Target, an ANTAR domain-containing protein from Paraburkholderia (possibly just one domain of it): MTETTVTRKSKWRSRNSKASRARERYIERLEQKQAKGRVIQQATRIVMDSRGMSEEDAYQLLRTQAMLKREQIETVAGEIVKAHETLSF

Starting design, a 64-residue minibinder: SLSPRERRARRVARRTRRAARQAKREGDPEMIDAIRLTINIVLALDPDLRAEARRIVDEVMAEP

Structure prediction before any mutation:
Amino acid sequence: MTETTVTRKSKWRSRNSKASRARERYIERLEQKQAKGRVIQQATRIVMDSRGMSEEDAYQLLRTQAMLKREQIETVAGEIVKAHETLSF
Amino acid sequence: SLSPRERRARRVARRTRRAARQAKREGDPEMIDAIRLTINIVLALDPDLRAEARRIVDEVMAEP
Repeated sequence: MTETTVTRKSKWRSRNSKASRARERYIERLEQKQAKGRVIQQATRIVMDSRGMSEEDAYQLLRTQAMLKREQIETVAGEIVKAHETLSF
Repeated sequence: SLSPRERRARRVARRTRRAARQAKREGDPEMIDAIRLTINIVLALDPDLRAEARRIVDEVMAEP
């Protein structure tokens, strides 16, 4: 009886832990999507301000660079934000 | 005295060298790529300054 009870509670906790981890991963995905949008917008702004181009042209420049580097646009955007901070002291 | 253009050129050179050396010390090749990208497409540099900034990155990366 004790082993069966422990096994049943362990199985129940394992199922709840999987559901909790799934929910946690979903929240993390949403937060990552928001963060990606923020860094893309930030890099777009940097290019607009630095080069005097429209928002559309700046965003297209990022897309073109991502294609050429075979990287995701948020990766290119993050590189620009990080390096621009370093180079703009 | 230095002209405004000469002061900007010295600042660009100094900042570029510092950033490239920091990225090299940290073993961060993605930051080197980011620095090159920023020089090439983001910073409003005239062609001579842009070429000089590129040369500086190449020089730093070639150092022992």

The site was largely helical and included the target's tail, which ends at Phe89. The binder's second helix lay against nonpolar target residues such as Leu61, Ile80 and Leu87, with charged Arg51 and Lys82 nearby, while its first helix reached the tail. All structures and binding effects described here were computed, not measured in a laboratory.

Each variant made swaps in the working design, the best binder up to that point, and was compared with it.

## Variant 1: position 45

Aspartate went in place of Leu45, a binder loop residue with no steady target contact. The result was a large predicted gain, and this became the working design.

Asp45 only grazed the target's Arg51, but the binder's Arg50 no longer sat near that like charge, and its Thr38 gained contact with target Ala83 and His84. A better charge balance probably helped, outweighing losses such as the salt bridge from binder Asp28 to target Lys82.

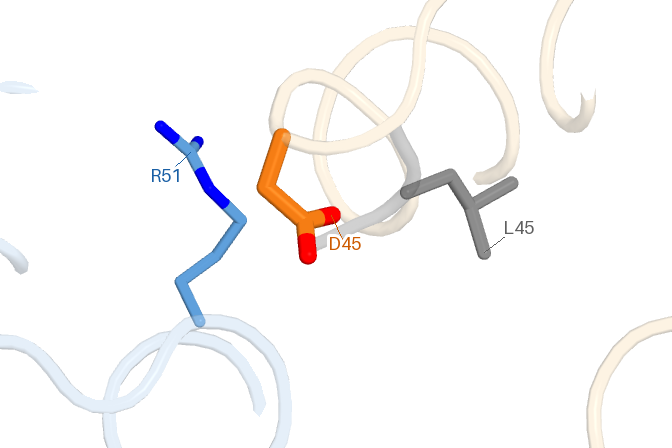
Aspartate in place of Leu45 near target Arg51, with the old binder laid onto the new pose (old side chain gray, new orange, target residues blue). In every panel, a dashed line is a polar contact in that particular model; the text follows the consensus of the predictions, so the two can differ.

## Variant 2: positions 19 and 31

Glycine went in place of Ala19, which touched the target's Thr86 and Leu87, and leucine in place of Met31, which touched its Lys82 and Ala83. Predicted binding was essentially unchanged, so neither swap was kept.

Gly19 merely brushed target Thr86 and Leu31 met only Lys82, but the Asp28 salt bridge returned. These changes may have cancelled out.

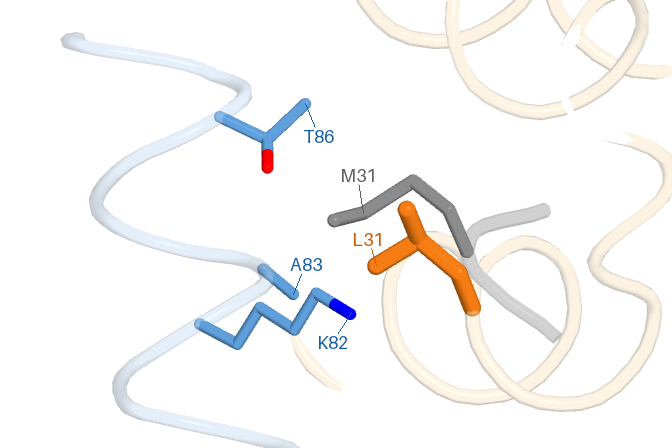
Leucine in place of Met31, with target Lys82, Ala83 and Thr86.

## Variant 3: positions 31 and 37

Leucine in place of Met31 was now paired with methionine in place of Leu37, a second-helix residue resting against target Lys69 and Ile80. The modelled interaction got stronger, and both swaps were carried forward.

Met37 reached target Val76 and Ile80, Leu31 touched Lys82, and the Asp28 salt bridge formed again. Flexible methionine may fit that nonpolar patch better than branched leucine, though neither swap was tested alone.

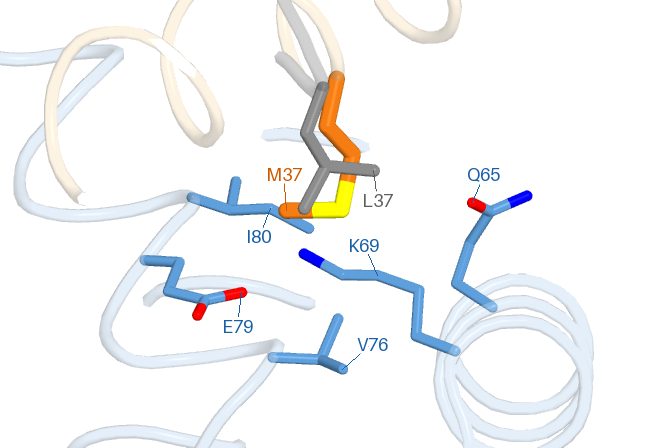
Methionine in place of Leu37, with target Gln65, Lys69, Val76, Glu79 and Ile80.

## Variant 4: positions 22, 31 and 43

This variant had asparagine in place of Gln22, aspartate in place of Leu31 and glutamine in place of Leu43. The old residues had, respectively, grazed target Thr86, touched Lys82 and leaned against Phe89. The trio was predicted to weaken binding greatly and was dropped.

No reliable pose emerged, so new contacts could not be read. Making two nonpolar contact residues polar was a plausible cause.

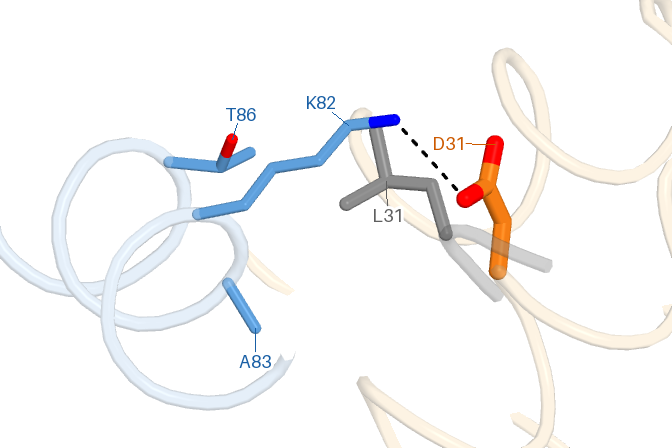
Aspartate in place of Leu31, with target Lys82, Ala83 and Thr86.

## Variant 5: positions 15, 31 and 44

Histidine went in place of Arg15, which hydrogen-bonded to the target's Ser88 backbone and touched Phe89. Asparagine in place of Leu31 (against target Lys82) and valine in place of Ala44 (against target Arg51) came with it. A large predicted loss followed.

His15 bonded to the target backbone at Leu87 and Ser88 but left Phe89, while Val44 still met Arg51. Asn31 hardly reached Lys82, and the Asp28 salt bridge disappeared. Lost nonpolar packing may have outweighed the extra hydrogen bonding.

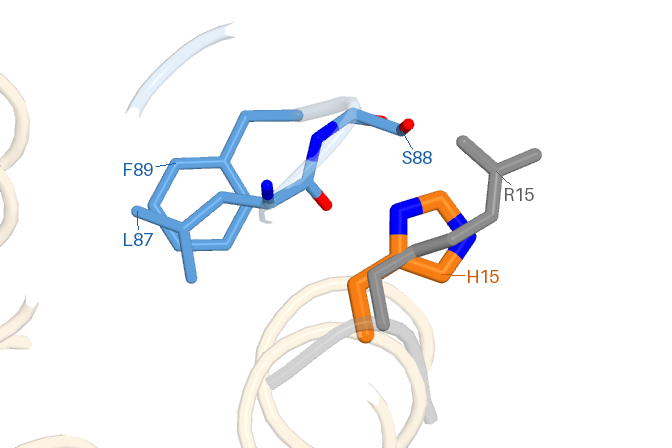
Histidine in place of Arg15, with target Leu87, Ser88 and Phe89.

## Variant 6: positions 15, 31 and 42

Leucine went in place of Arg15 at the target's tail, methionine in place of Leu31 beside its Lys82, and glutamate in place of Val42, which touched its Ser50 and Phe89. These swaps were predicted to destabilize the complex and were not kept.

Leu15 still touched target Phe89, Met31 added Ala83, and Glu42 added a hydrogen bond to His84, while the Asp28 salt bridge was lost. With so much gained, the contacts did not clearly explain the result.

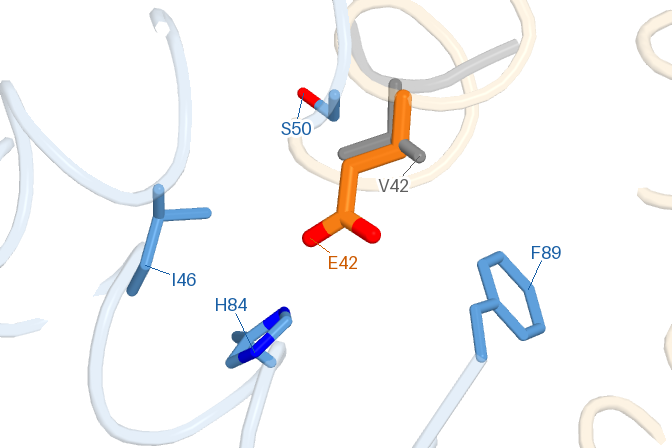
Glutamate in place of Val42, with target Ile46, Ser50, His84 and Phe89.

## Variant 7: positions 15, 39 and 41

The swaps were phenylalanine in place of Arg15 at the tail, leucine in place of Ile39, which skimmed target Leu87 and Phe89, and alanine in place of Ile41, which nestled against target Val47 and Leu61. The modelled interaction got much weaker.

The binder could not be placed with confidence. Alanine probably left a hollow where isoleucine had been, although the other swaps could have contributed.

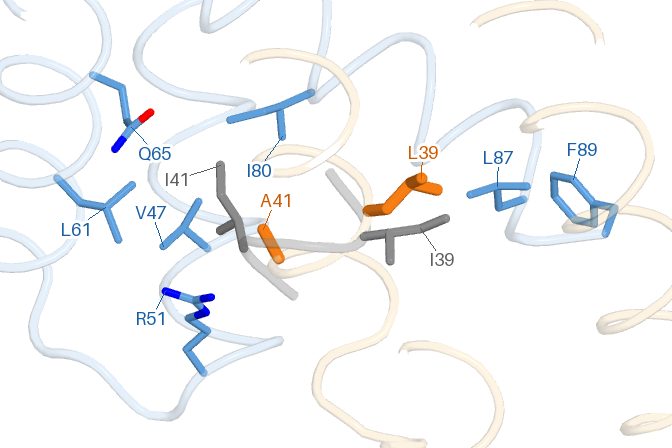
Alanine in place of Ile41 and leucine in place of Ile39, with target Val47, Arg51, Leu61, Gln65, Ile80, Leu87 and Phe89.

## Variant 8: positions 37 and 43

Lysine went in place of Met37, which touched target Val76 and Ile80, and alanine in place of Leu43, which touched target Phe89. The pair brought a large predicted loss.

The pose was uncertain. Burying lysine's charge against nonpolar residues would be costly, and alanine may have been too short to reach the aromatic ring.

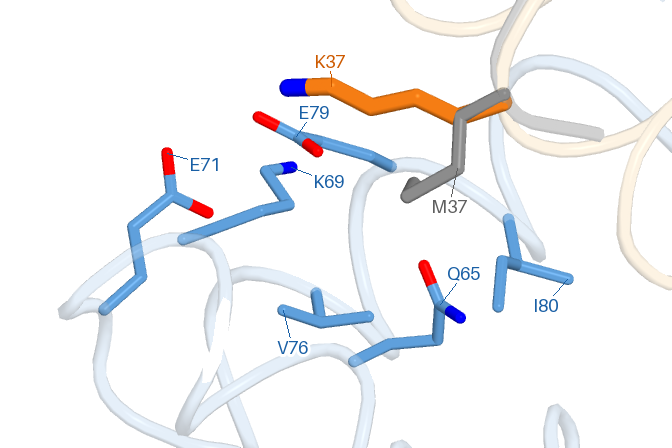
Lysine in place of Met37, with target Gln65, Lys69, Glu71, Val76, Glu79 and Ile80.

## Variant 9: positions 16, 41 and 42

Tryptophan went in place of Thr16, which grazed target Leu87 and Phe89. It came with glutamate in place of Ile41 (against target Val47 and Leu61) and tyrosine in place of Val42 (against target Ser50 and Phe89). Binding was predicted to weaken sharply.

No dependable arrangement was found. Glutamate likely suited its nonpolar surroundings poorly, and two bulky rings may have crowded the tail.

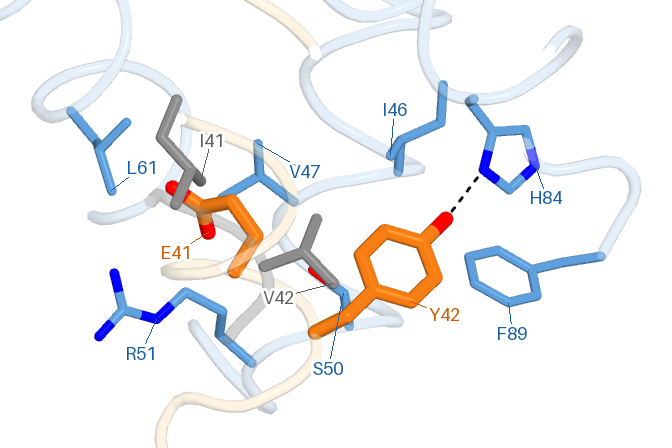
Glutamate in place of Ile41 and tyrosine in place of Val42, with target Ile46, Val47, Ser50, Arg51, Leu61, His84 and Phe89.

## Variant 10: positions 15, 34 and 38

Phenylalanine in place of Arg15 at the tail was joined by serine in place of both Ala34, which touched target Glu79, and Thr38, which touched target Ala83, His84 and Leu87. The combination was predicted to destabilize the complex severely.

Without a trustworthy pose, the cause stayed open. Serine lacks threonine's methyl group and favors helices less than alanine, so the second helix may have fitted less snugly.

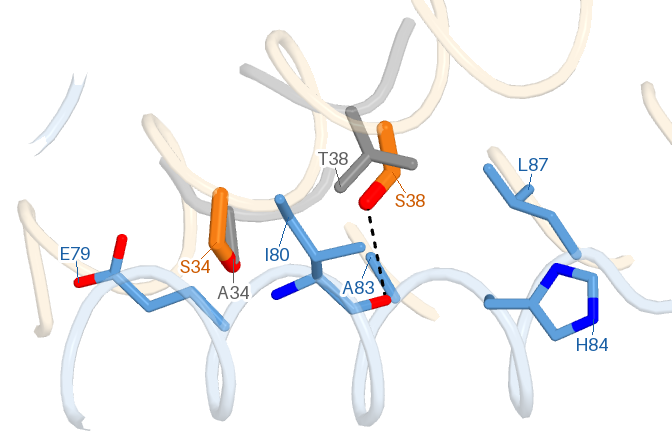
Serine in place of Thr38 and Ala34, with target Glu79, Ile80, Ala83, His84 and Leu87.

## Variant 11: positions 15, 19 and 44

Glutamate went in place of Arg15 at the tail, leucine in place of Ala19 (against target Thr86 and Leu87), and lysine in place of Ala44 (against target Arg51). The predicted loss was large.

The binder's placement was again unresolved. Leucine may have been too big for its slot, and lysine could have repelled the target's Arg51.

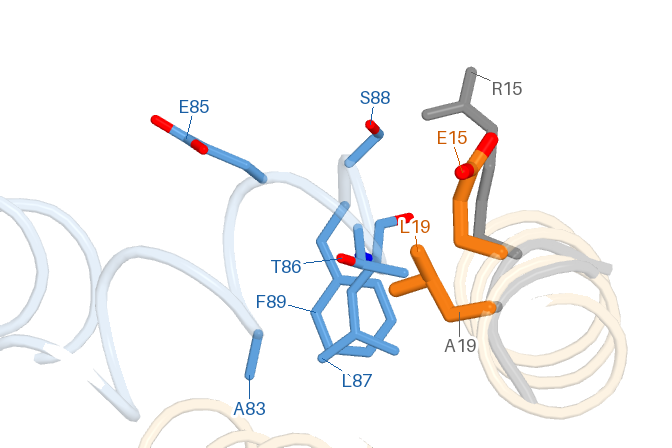
Leucine in place of Ala19 and glutamate in place of Arg15, laid onto the earlier design's pose, with target Ala83, Glu85, Thr86, Leu87, Ser88 and Phe89.

## Variant 12: positions 15 and 37

Asparagine went in place of Arg15, the partner of target Ser88 and Phe89, and leucine in place of Met37, the partner of target Val76 and Ile80. The modelled interaction became far weaker.

Asn15 kept Phe89 and bonded to the target backbone at Leu87 and Ser88. Leu37 touched target Gln65, Lys69 and Ile80 but missed Val76. That fitted a preference for methionine here, without proving it.

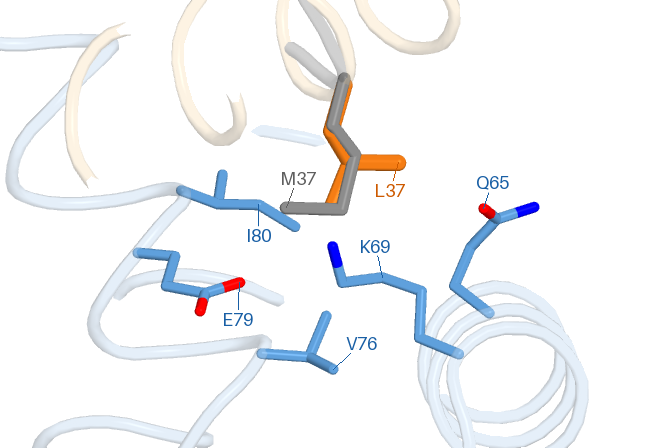
Leucine in place of Met37, with target Gln65, Lys69, Val76, Glu79 and Ile80.

## Variant 13: positions 15, 29 and 52

Leucine in place of Arg15 at the tail came with methionine in place of Pro29 and leucine in place of Glu52, two residues with no steady target contact. The set was predicted to strengthen binding and became the working design.

Leu15 lay against target Phe89, the binder's Arg11 took over the hydrogen bond to the Ser88 backbone, and Asp45 formed a salt bridge with target Arg51. Met29 and Leu52 stayed clear of the target. Since variant 6 also had Leu15 and fared worse, leucine could not take the credit alone; the other swaps may have acted through the binder's fold.

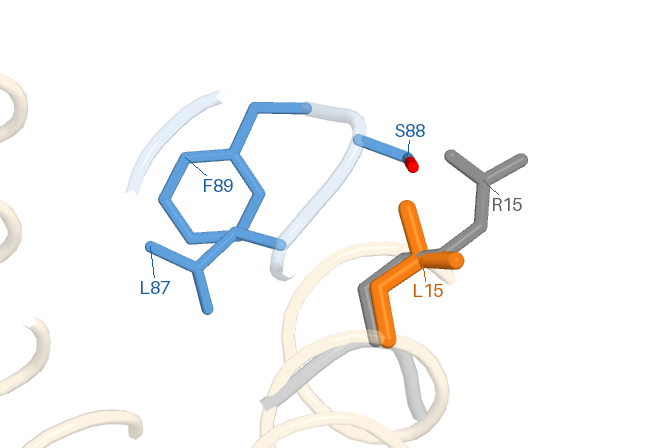
Leucine in place of Arg15, with target Leu87, Ser88 and Phe89.

## Variant 14: positions 42 and 43

Glutamate went in place of Val42, which touched target Ser50 and Phe89, and isoleucine in place of Leu43, which also touched Phe89. Predicted binding held about level, and the working design stayed.

Glu42 kept its neighbors, reached target Ile46 and hydrogen-bonded to His84, while Ile43 retained Phe89. Lost contacts elsewhere along the second helix may have offset the additions.

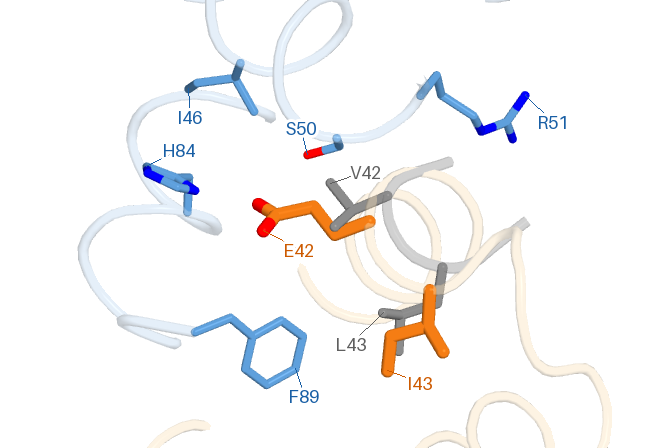
Glutamate in place of Val42 and isoleucine in place of Leu43, with target Ile46, Ser50, Arg51, His84 and Phe89.

## Variant 15: positions 18 and 43

Lysine went in place of Arg18, which hydrogen-bonded to target Ser88, and glutamine in place of Leu43, next to target Phe89. Together they gave a large predicted loss.

Neither new residue held a steady contact, and the binder's Arg11 lost its bond to the Ser88 backbone. The grip on the tail had probably loosened from both helices.

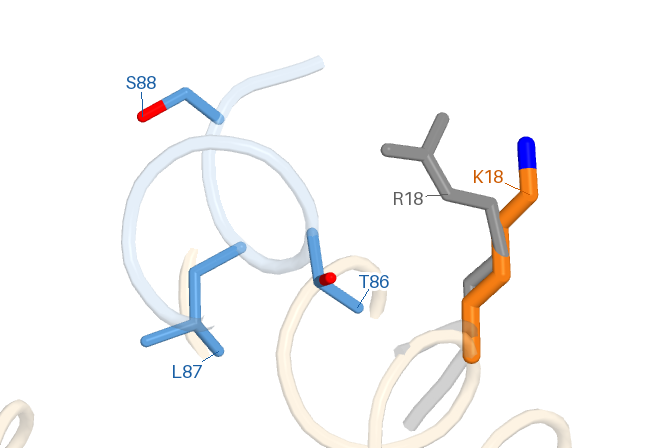
Lysine in place of Arg18, with target Thr86, Leu87 and Ser88.

## Variant 16: position 41

Threonine went in place of Ile41, which touched target Val47, Leu61, Gln65 and Ile80 and made a backbone hydrogen bond to Arg51. This single swap was predicted to weaken binding greatly.

Thr41 kept only Leu61, and the binder's Arg11 hydrogen bond and Asp45 salt bridge also vanished. As with alanine and glutamate earlier, the likely problem was too little nonpolar bulk to fill the pocket.

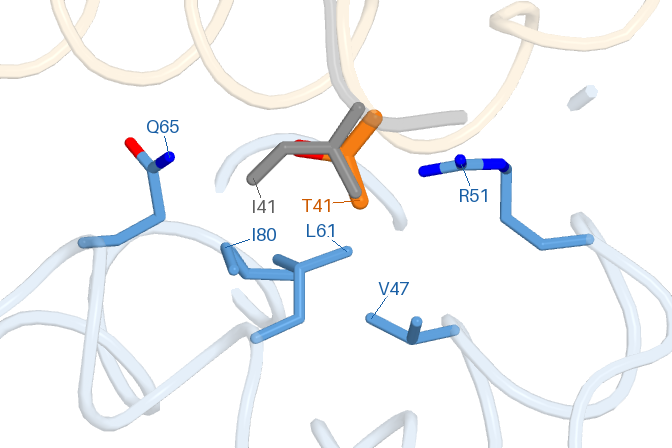
Threonine in place of Ile41, with target Val47, Arg51, Leu61, Gln65 and Ile80.

## The resulting design

Variant 13 was the best overall, with a confidently modelled interface and a large predicted gain over the start. It carried Leu15, Met29, Leu31, Met37, Asp45 and Leu52.

Its sequence: SLSPRERRARRVARLTRRAARQAKREGDMELIDAIRMTINIVLADDPDLRALARRIVDEVMAEP

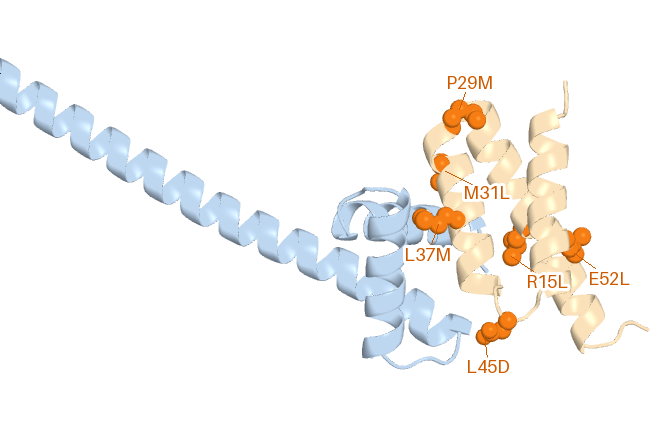
The whole final complex, with the target pale blue, the binder pale orange and side chains that differ from the start as orange spheres.

The predictions favored a nonpolar second helix with polar contacts at its edges. Single swaps gave the firmest evidence: isoleucine at binder position 41, filling the pocket at target Val47, Leu61 and Ile80, and aspartate at 45, beside target Arg51.

Combined swaps suggested methionine at binder position 37 for target Val76 and Ile80, a nonpolar residue at 31, and leucine or isoleucine at 43 for target Phe89. The best design also held the tail with Leu15, Arg11 and Arg18, and fitted compact Ala19, Ala34 and Thr38 against the target helix. Position 42 tolerated glutamate in one combination.

The predictions argued against small or polar side chains at binder positions 41 and 43 and, less firmly, against polar residues at 31, lysine at 37 and added positive charge near the target's Arg51.